Biochemist: The target is the acyl carrier protein of Streptomyces anulatus: MSRTQHLRNMIEEQFLIEFDDELTERSDLFKAGVIDSFGYVQLLSSIEAEFSIQLKDEDFLKDILTSLESIDAFVAKKIAERGDR

The starting nanobody, numbered sequentially along its chain, is: EVQLVESGGGLVQPGGSLRLSCAASGFTFSDYGMSWVRQAPGKGLEWIGRIKKDGSTDYNPSLKSLVTISRDNSKNTLYLQMNSLRAEDTATYYCAREVIINFPYLGEELVYLKYWGQGTTVTVSS

Predicted starting complex, target first:
């Protein structure tokens, strides 16, 4: 299963939603009411465990990741950095 | 890497006092708030209190009269002073470093206890 499909599944299962024509990969999940602050931290923690990556302070302090597209790009970057370390 | 190491636990008699220490390394200690949390045997986690980077404190109301949290930024050390200890204060005591996450669109902050020490055990018994 691809990274993108894995992340999609995690979000759909955790927040009991389905991505479709109205809730797309680019949709802002906070504005759509899918995710709140607590759910965001839980999701990032689940991602750490699932993809065996470590999130640093700056990953929580920078811009909040609001969409599947931005989360996917972020995870891809962290996986690449893990391999480079 | 963020490291937190608690110390000062041990056996103490009821009514006694104990000061726990938390040695911090791997980050600029003075830039972060810190919390103390405990877990009694077979129980869930109980938040004791926090000290902000400016030195101000917030305490669990049920424990406020028994505990004092302080910090020494020159020694990168967090302290928990406990007084009038009772058998129910028997627990493993953890220090944790806070991460403050801002959600501007929601108008809120979340205090996340991401980094924890291994804990130090306090036993209150005759």
């Amino acid at each position: 299963m691809s990274r993108t499909q894995h992340l999609r599944n995690m979000i759909e299962e955790q927040f009991l939603i389905e991505f479709d024509d109205e809730l797309t990969e680019r949709s802002d999940l906070f504005k759509a009411g899918v995710i709140d602050s607590f759910g965001y931290v839980q999701l990032l923690s689940s991602i750490e465990a699932e993809f065996s990556i470590q999130l640093k302070d700056e990953d929580f302090l920078k811009d909040i990741l609001t969409s599947l597209e931005s989360i996917d790009a972020f995870v891809a970057k962290k996986i690449a950095e893990r391999g480079d370390r | 890497e963020v490291q937190l190491v608690e110390s000062g636990g041990g056996l103490v008699q009821p009514g006694g006092s104990l000061r726990l220490s938390c040695a911090a390394s791997g980050f600029t200690f003075s830039d972060y708030g810190m919390s103390w949390v405990r877990q009694a045997p077979g129980k869930g986690l109980e938040w004791i209190g926090r000290i902000k980077k400016d030195g101000s404190t917030d305490y669990n109301p049920s424990l406020k009269s028994l505990v004092t949290i302080s910090r020494d930024n020159s020694k990168n050390t967090l302290y928990l002073q406990m007084n009038s200890l009772r058998a129910e204060d028997t627990a493993t005591y953890y220090c944790a470093r806070e991460v403050i996450i801002n959600f501007p669109y929601l108008g809120e902050e979340l205090v996340y206890l991401k980094y924890w020490g291994q804990g130090t055990t306090v036993t209150v018994s005759s």

Structural biologist: Every structure and outcome here is a computed prediction, unconfirmed by experiment.

Biochemist: Do R97Y and F103I together improve the binder's affinity?

Structural biologist: No, predicted affinity drops. In the starting CDR3, R97 forms a salt bridge with target D57, and F103 nestles against target F30, S37, Y40 and I64. The variant has no reliable pose, and neither edit can be blamed alone. The starting design remains the template.

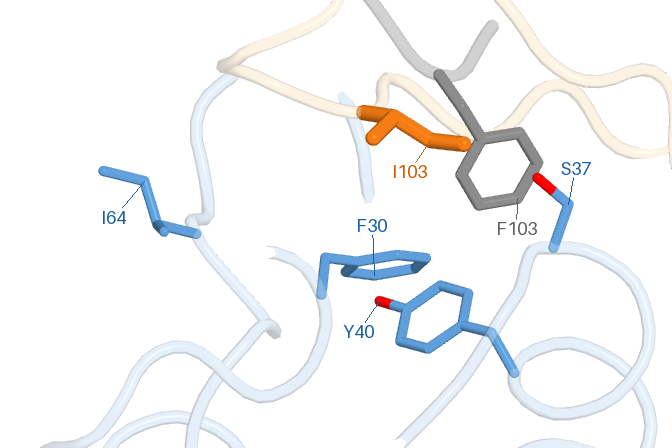
F103I beside target F30, S37, Y40 and I64, with the old side chain gray, the new one orange and target residues blue. In every panel, a dashed line is a polar contact in that particular model; the text goes by what most predictions agree on, which may be fewer bonds.

Biochemist: How would you categorise K114R: affinity-enhancing, reducing or neutral?

Structural biologist: Enhancing, by prediction. This CDR3 arginine keeps lysine's salt bridge to target E48 and contact with F60, adding packing against target L55 and a hydrogen bond to its backbone. Binder L110 also gains contact with target S37. Arginine's broader charged group probably serves several partners at once. K114R enters the template.

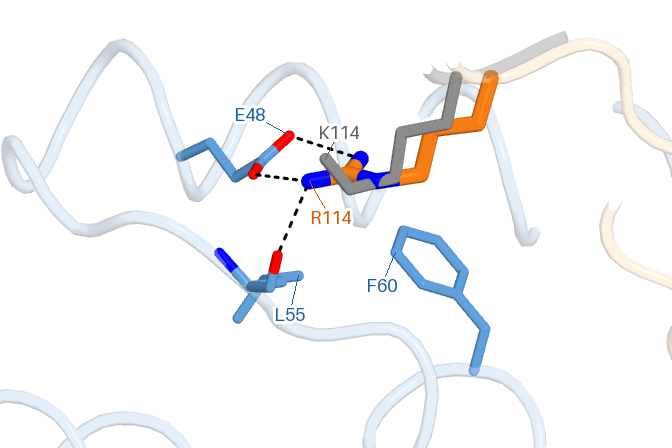
K114R with target E48, L55 and F60.

Biochemist: Is binding gained or reduced with L110R plus R114H?

Structural biologist: Neither; modelled binding is about unchanged. In CDR3, R110 keeps leucine's contacts with target S37 and V41, hydrogen-bonds to S37 and reaches F38. H114 trades the salt bridge with target E48 for a hydrogen bond and loses the bond to L55's backbone. Gains and losses may cancel, and neither edit is kept.

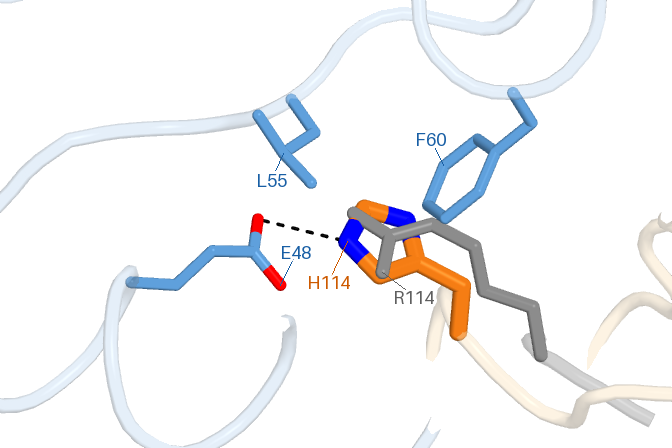
R114H with target E48, L55 and F60.

Biochemist: Should I expect Y112W to leave binding intact, or change it?

Structural biologist: Expect a change for the worse. Y112, in CDR3, lies against target V41 and F60 and hydrogen-bonds to S45. Tryptophan is bulkier and lacks the hydroxyl, but without a trustworthy pose the cause is unclear. The template keeps tyrosine.

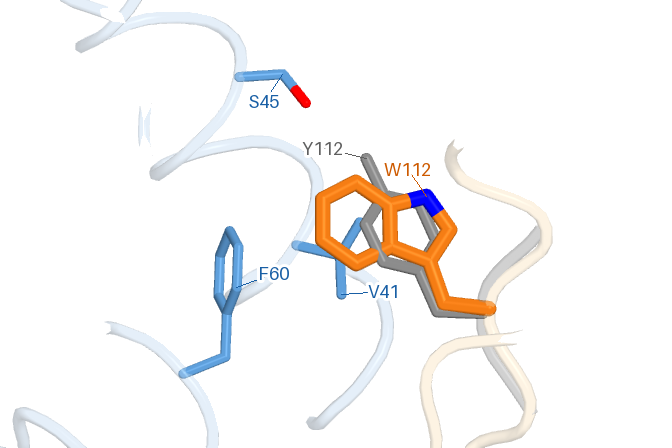
Y112W with target V41, S45 and F60.

Biochemist: Could you tell me whether E108D improves affinity?

Structural biologist: No, computed affinity drops, so E108 stays. This CDR3 glutamate hydrogen-bonds to target S37. Aspartate has the same charge but is one carbon shorter, so it may fall short, though the variant's placement is uncertain.

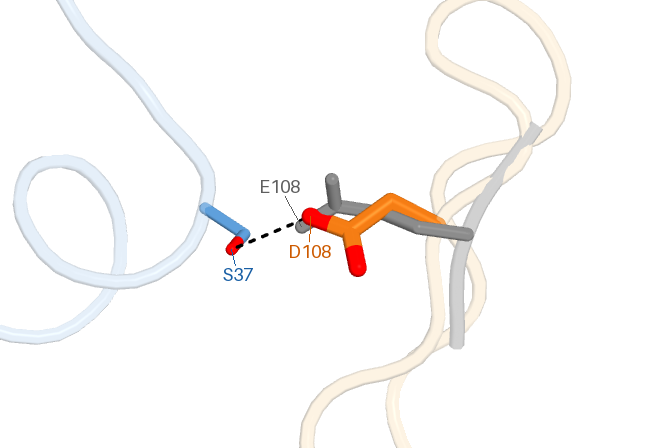
E108D with target S37.

Biochemist: Categorise F103I alone: enhancing, reducing or neutral.

Structural biologist: Strongly affinity-reducing in the prediction, so it is discarded. No dependable pose emerges, but I infer that branched isoleucine cannot replace the broad ring spanning target F30, S37, Y40 and I64.

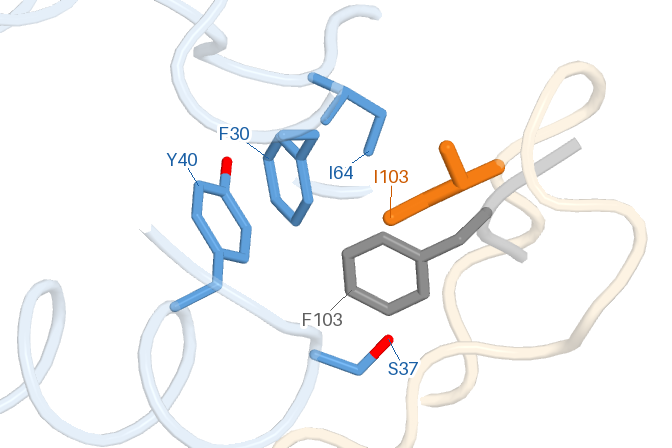
F103I with target F30, S37, Y40 and I64.

Biochemist: Is binding gained or reduced with L110S?

Structural biologist: Greatly reduced, as modelled. Leucine covers target S37 and V41, and small, polar serine would probably leave that valine exposed, although its contacts cannot be assigned. The template retains L110.

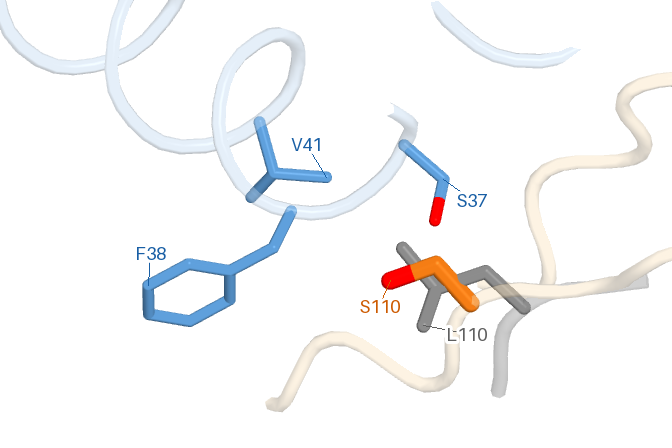
L110S with target S37, F38 and V41.

Biochemist: Does Y105M leave binding intact, or change it?

Structural biologist: It changes predicted binding much for the better. The CDR3 tyrosine only grazes target D28, whereas methionine settles against target F30 and I64. Binder L106 also picks up target D36. A flexible, nonpolar chain seems to reach a hydrophobic patch that the rigid ring misses. Y105M is carried forward.

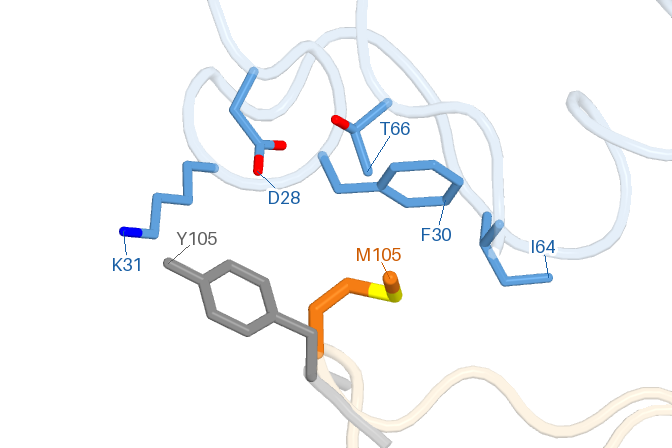
Y105M with target D28, F30, K31, I64 and T66.

Biochemist: Does E108Y improve affinity for the target?

Structural biologist: No, predicted affinity falls steeply, and E108 remains. The edit replaces the carboxylate that hydrogen-bonds to target S37 with a bulky, neutral ring, and the pose becomes uncertain. Since aspartate also loses ground, both reach and head group may matter.

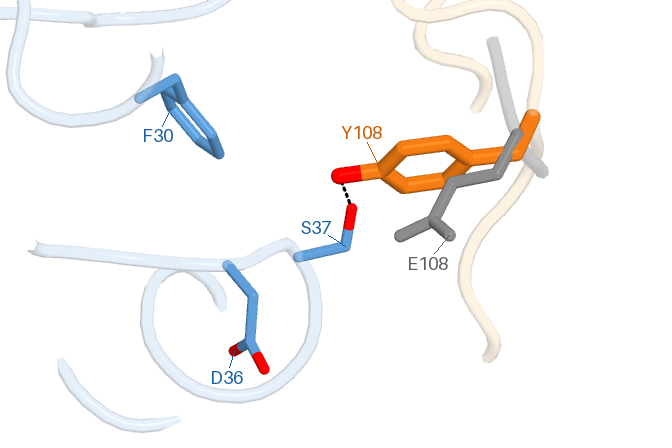
E108Y with target F30, D36 and S37.

Biochemist: Is R97K affinity-enhancing, reducing or neutral?

Structural biologist: About neutral, by prediction. Lysine preserves arginine's salt bridge with target D57, suggesting that positive charge is what counts here. With no clear gain, the template keeps R97.

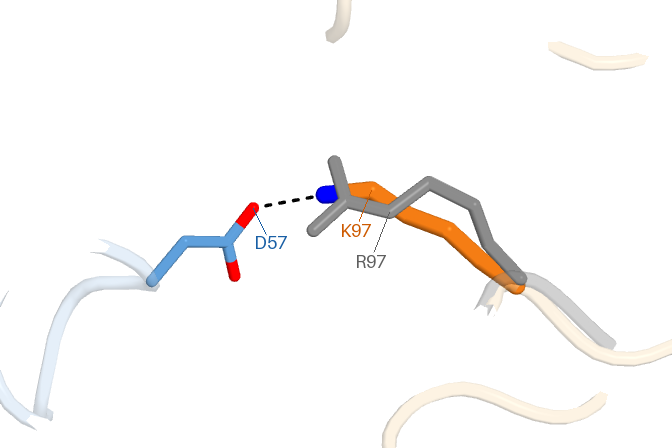
R97K with target D57.

Biochemist: With L106V, is binding gained or reduced?

Structural biologist: Computed binding is reduced. This CDR3 leucine touches target F30, D36 and S37, while valine retains only F30, presumably because it is shorter. Binder R114 gains packing against target L55, apparently too little to compensate. L106 stays.

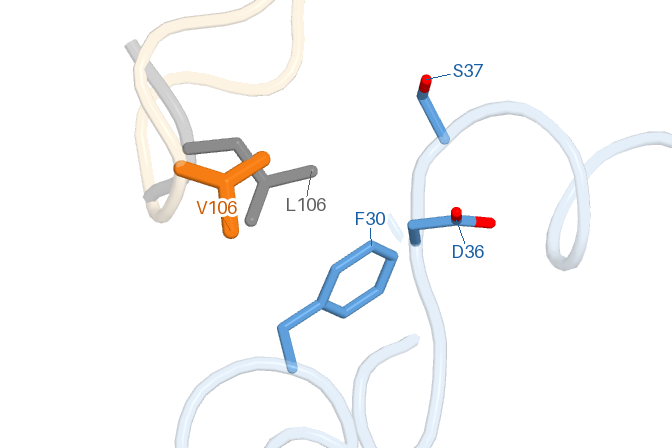
L106V with target F30, D36 and S37.

Biochemist: Should I expect I101Y to preserve binding, or change it?

Structural biologist: Expect a large change for the worse. I101, in CDR3, rests on target F60. Tyrosine may be too large or too polar there, but there is no credible pose to settle it. The edit is dropped.

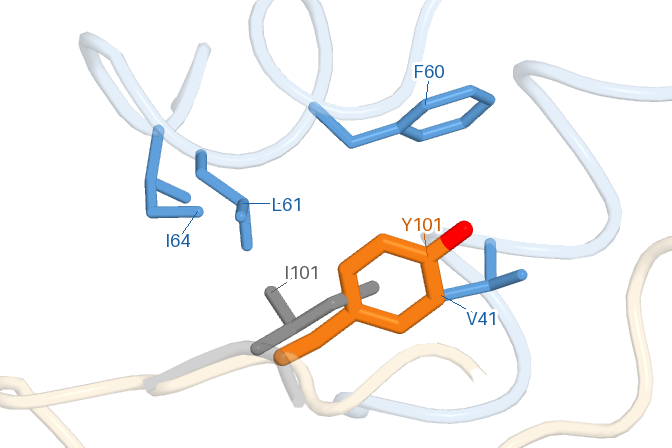
I101Y with target V41, F60, L61 and I64.

Biochemist: Can you tell me whether V99L improves affinity?

Structural biologist: Yes, predicted affinity improves. Valine at this CDR3 position contacts target L61, while leucine reaches target D57 and F60. Its extra length plausibly fills the space against that helix better. V99L joins the template.

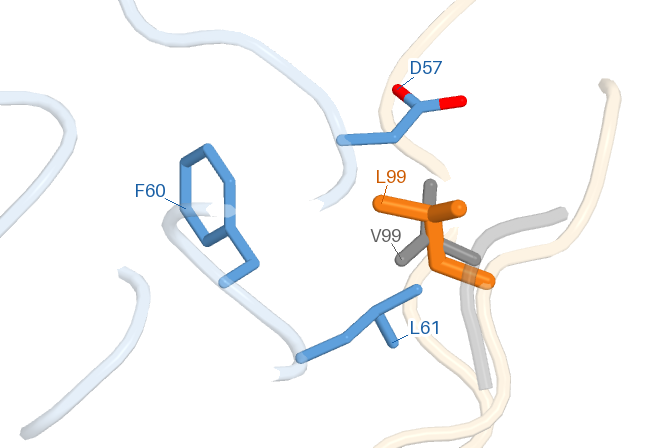
V99L with target D57, F60 and L61.

Biochemist: Where does F103V belong: enhancing, reducing or neutral?

Structural biologist: It is predicted to be strongly reducing, so F103 stays. The variant cannot be placed with confidence. Like isoleucine, valine is hydrophobic yet fares poorly, suggesting that target F30, S37, Y40 and I64 favor a large, flat ring.

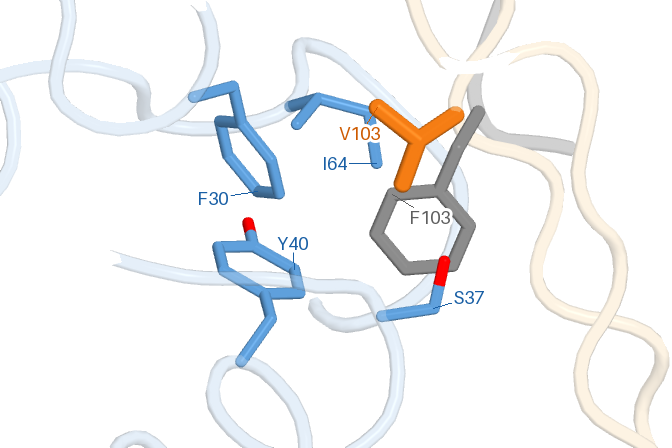
F103V with target F30, S37, Y40 and I64.

Biochemist: Is binding gained or reduced with Y32F and Y112W together?

Structural biologist: Gained, in the prediction, and both enter the template. In CDR1, residue 32 only brushes target D57 before and after. W112 still covers target V41 and F60 but lacks the hydrogen bond to S45. Elsewhere, binder I101 gains target L61, and binder R114 forms a salt bridge with target D57 as binder Y115 loses its hydrogen bond there. That rearrangement may help, but neither edit can take the credit: Y112W alone is unfavorable on an earlier template, and either Y32F or the intervening edits could make the difference.

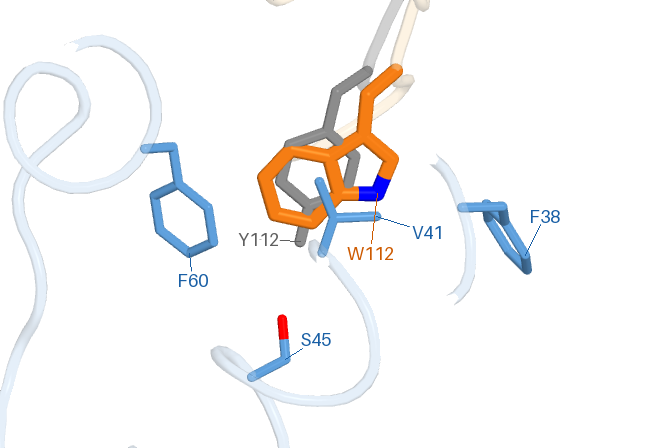
Y112W with target F38, V41, S45 and F60.

Biochemist: Do L106Y and Y115W leave binding intact, or change it?

Structural biologist: They change modelled binding much for the worse. Y106 hydrogen-bonds to target D28 and lies against F30 and K31, giving up leucine's contacts with D36 and S37. Binder M105 also loses target F30. In CDR3, W115 hydrogen-bonds to target D57, which the tyrosine scarcely reaches. Lost packing may outweigh the new bonds, but the edits' effects cannot be separated. Neither is kept.

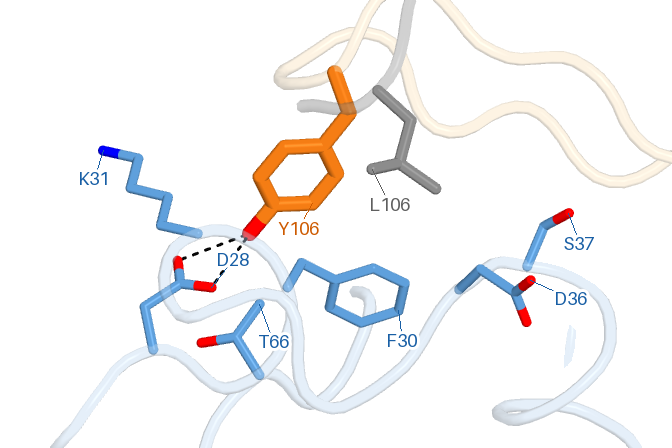
L106Y with target D28, F30, K31, D36, S37 and T66.

Biochemist: Does L99S improve affinity?

Structural biologist: No, predicted affinity drops sharply, so L99 stays. Leucine packs against target D57, F60 and L61 in this template, while serine offers only a hydrogen bond to D57. With valine also behind leucine, nonpolar bulk appears to be what this position needs.

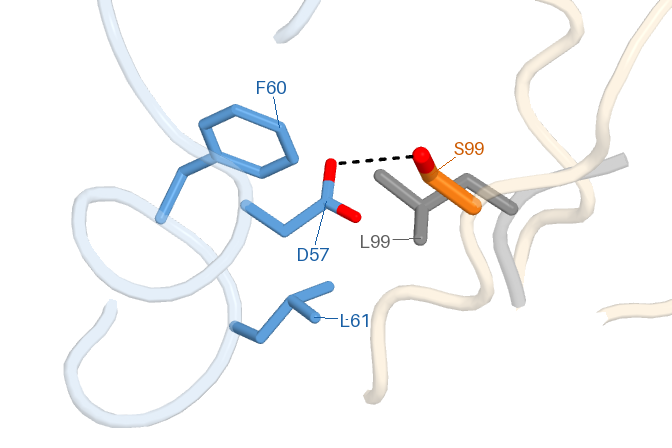
L99S with target D57, F60 and L61.

Biochemist: Which design comes out best overall?

Structural biologist: The one carrying Y32F, V99L, Y105M, Y112W and K114R. Its predicted binding is far better than the starting design's, and its interface is confidently modelled. Its sequence is: EVQLVESGGGLVQPGGSLRLSCAASGFTFSDFGMSWVRQAPGKGLEWIGRIKKDGSTDYNPSLKSLVTISRDNSKNTLYLQMNSLRAEDTATYYCARELIINFPMLGEELVWLRYWGQGTTVTVSS

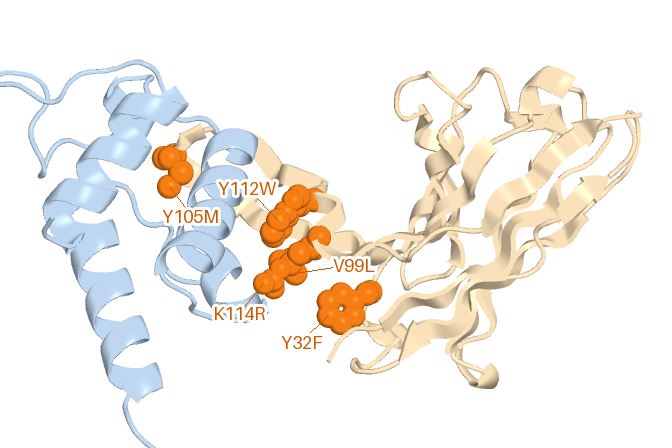
The whole final complex, with the target pale blue, the binder pale orange and side chains that differ from the start as orange spheres.

Biochemist: What does this target want from a binder?

Structural biologist: The predictions favor a CDR3 that covers two largely hydrophobic patches. Around target F30, S37 and I64, they favor an aromatic ring at binder position 103, flexible methionine at 105 and leucine at 106. Across target V41, F60 and L61, they favor binder leucines at 99 and 110, isoleucine at 101 and an aromatic at 112, where tryptophan is supported only alongside Y32F in the later template.

Polar contacts border that packing. Arginine or lysine at binder position 97 pairs with target D57, and glutamate at 108 reaches target S37. Arginine at 114 engages target E48, D57 and the backbone of L55.

The predictions disfavor shrinking the binder's packing residues at 99, 103, 106 or 110, shortening E108, and putting tyrosine at 101 or 108. They also argue against giving up hydrophobic packing for a new hydrogen bond.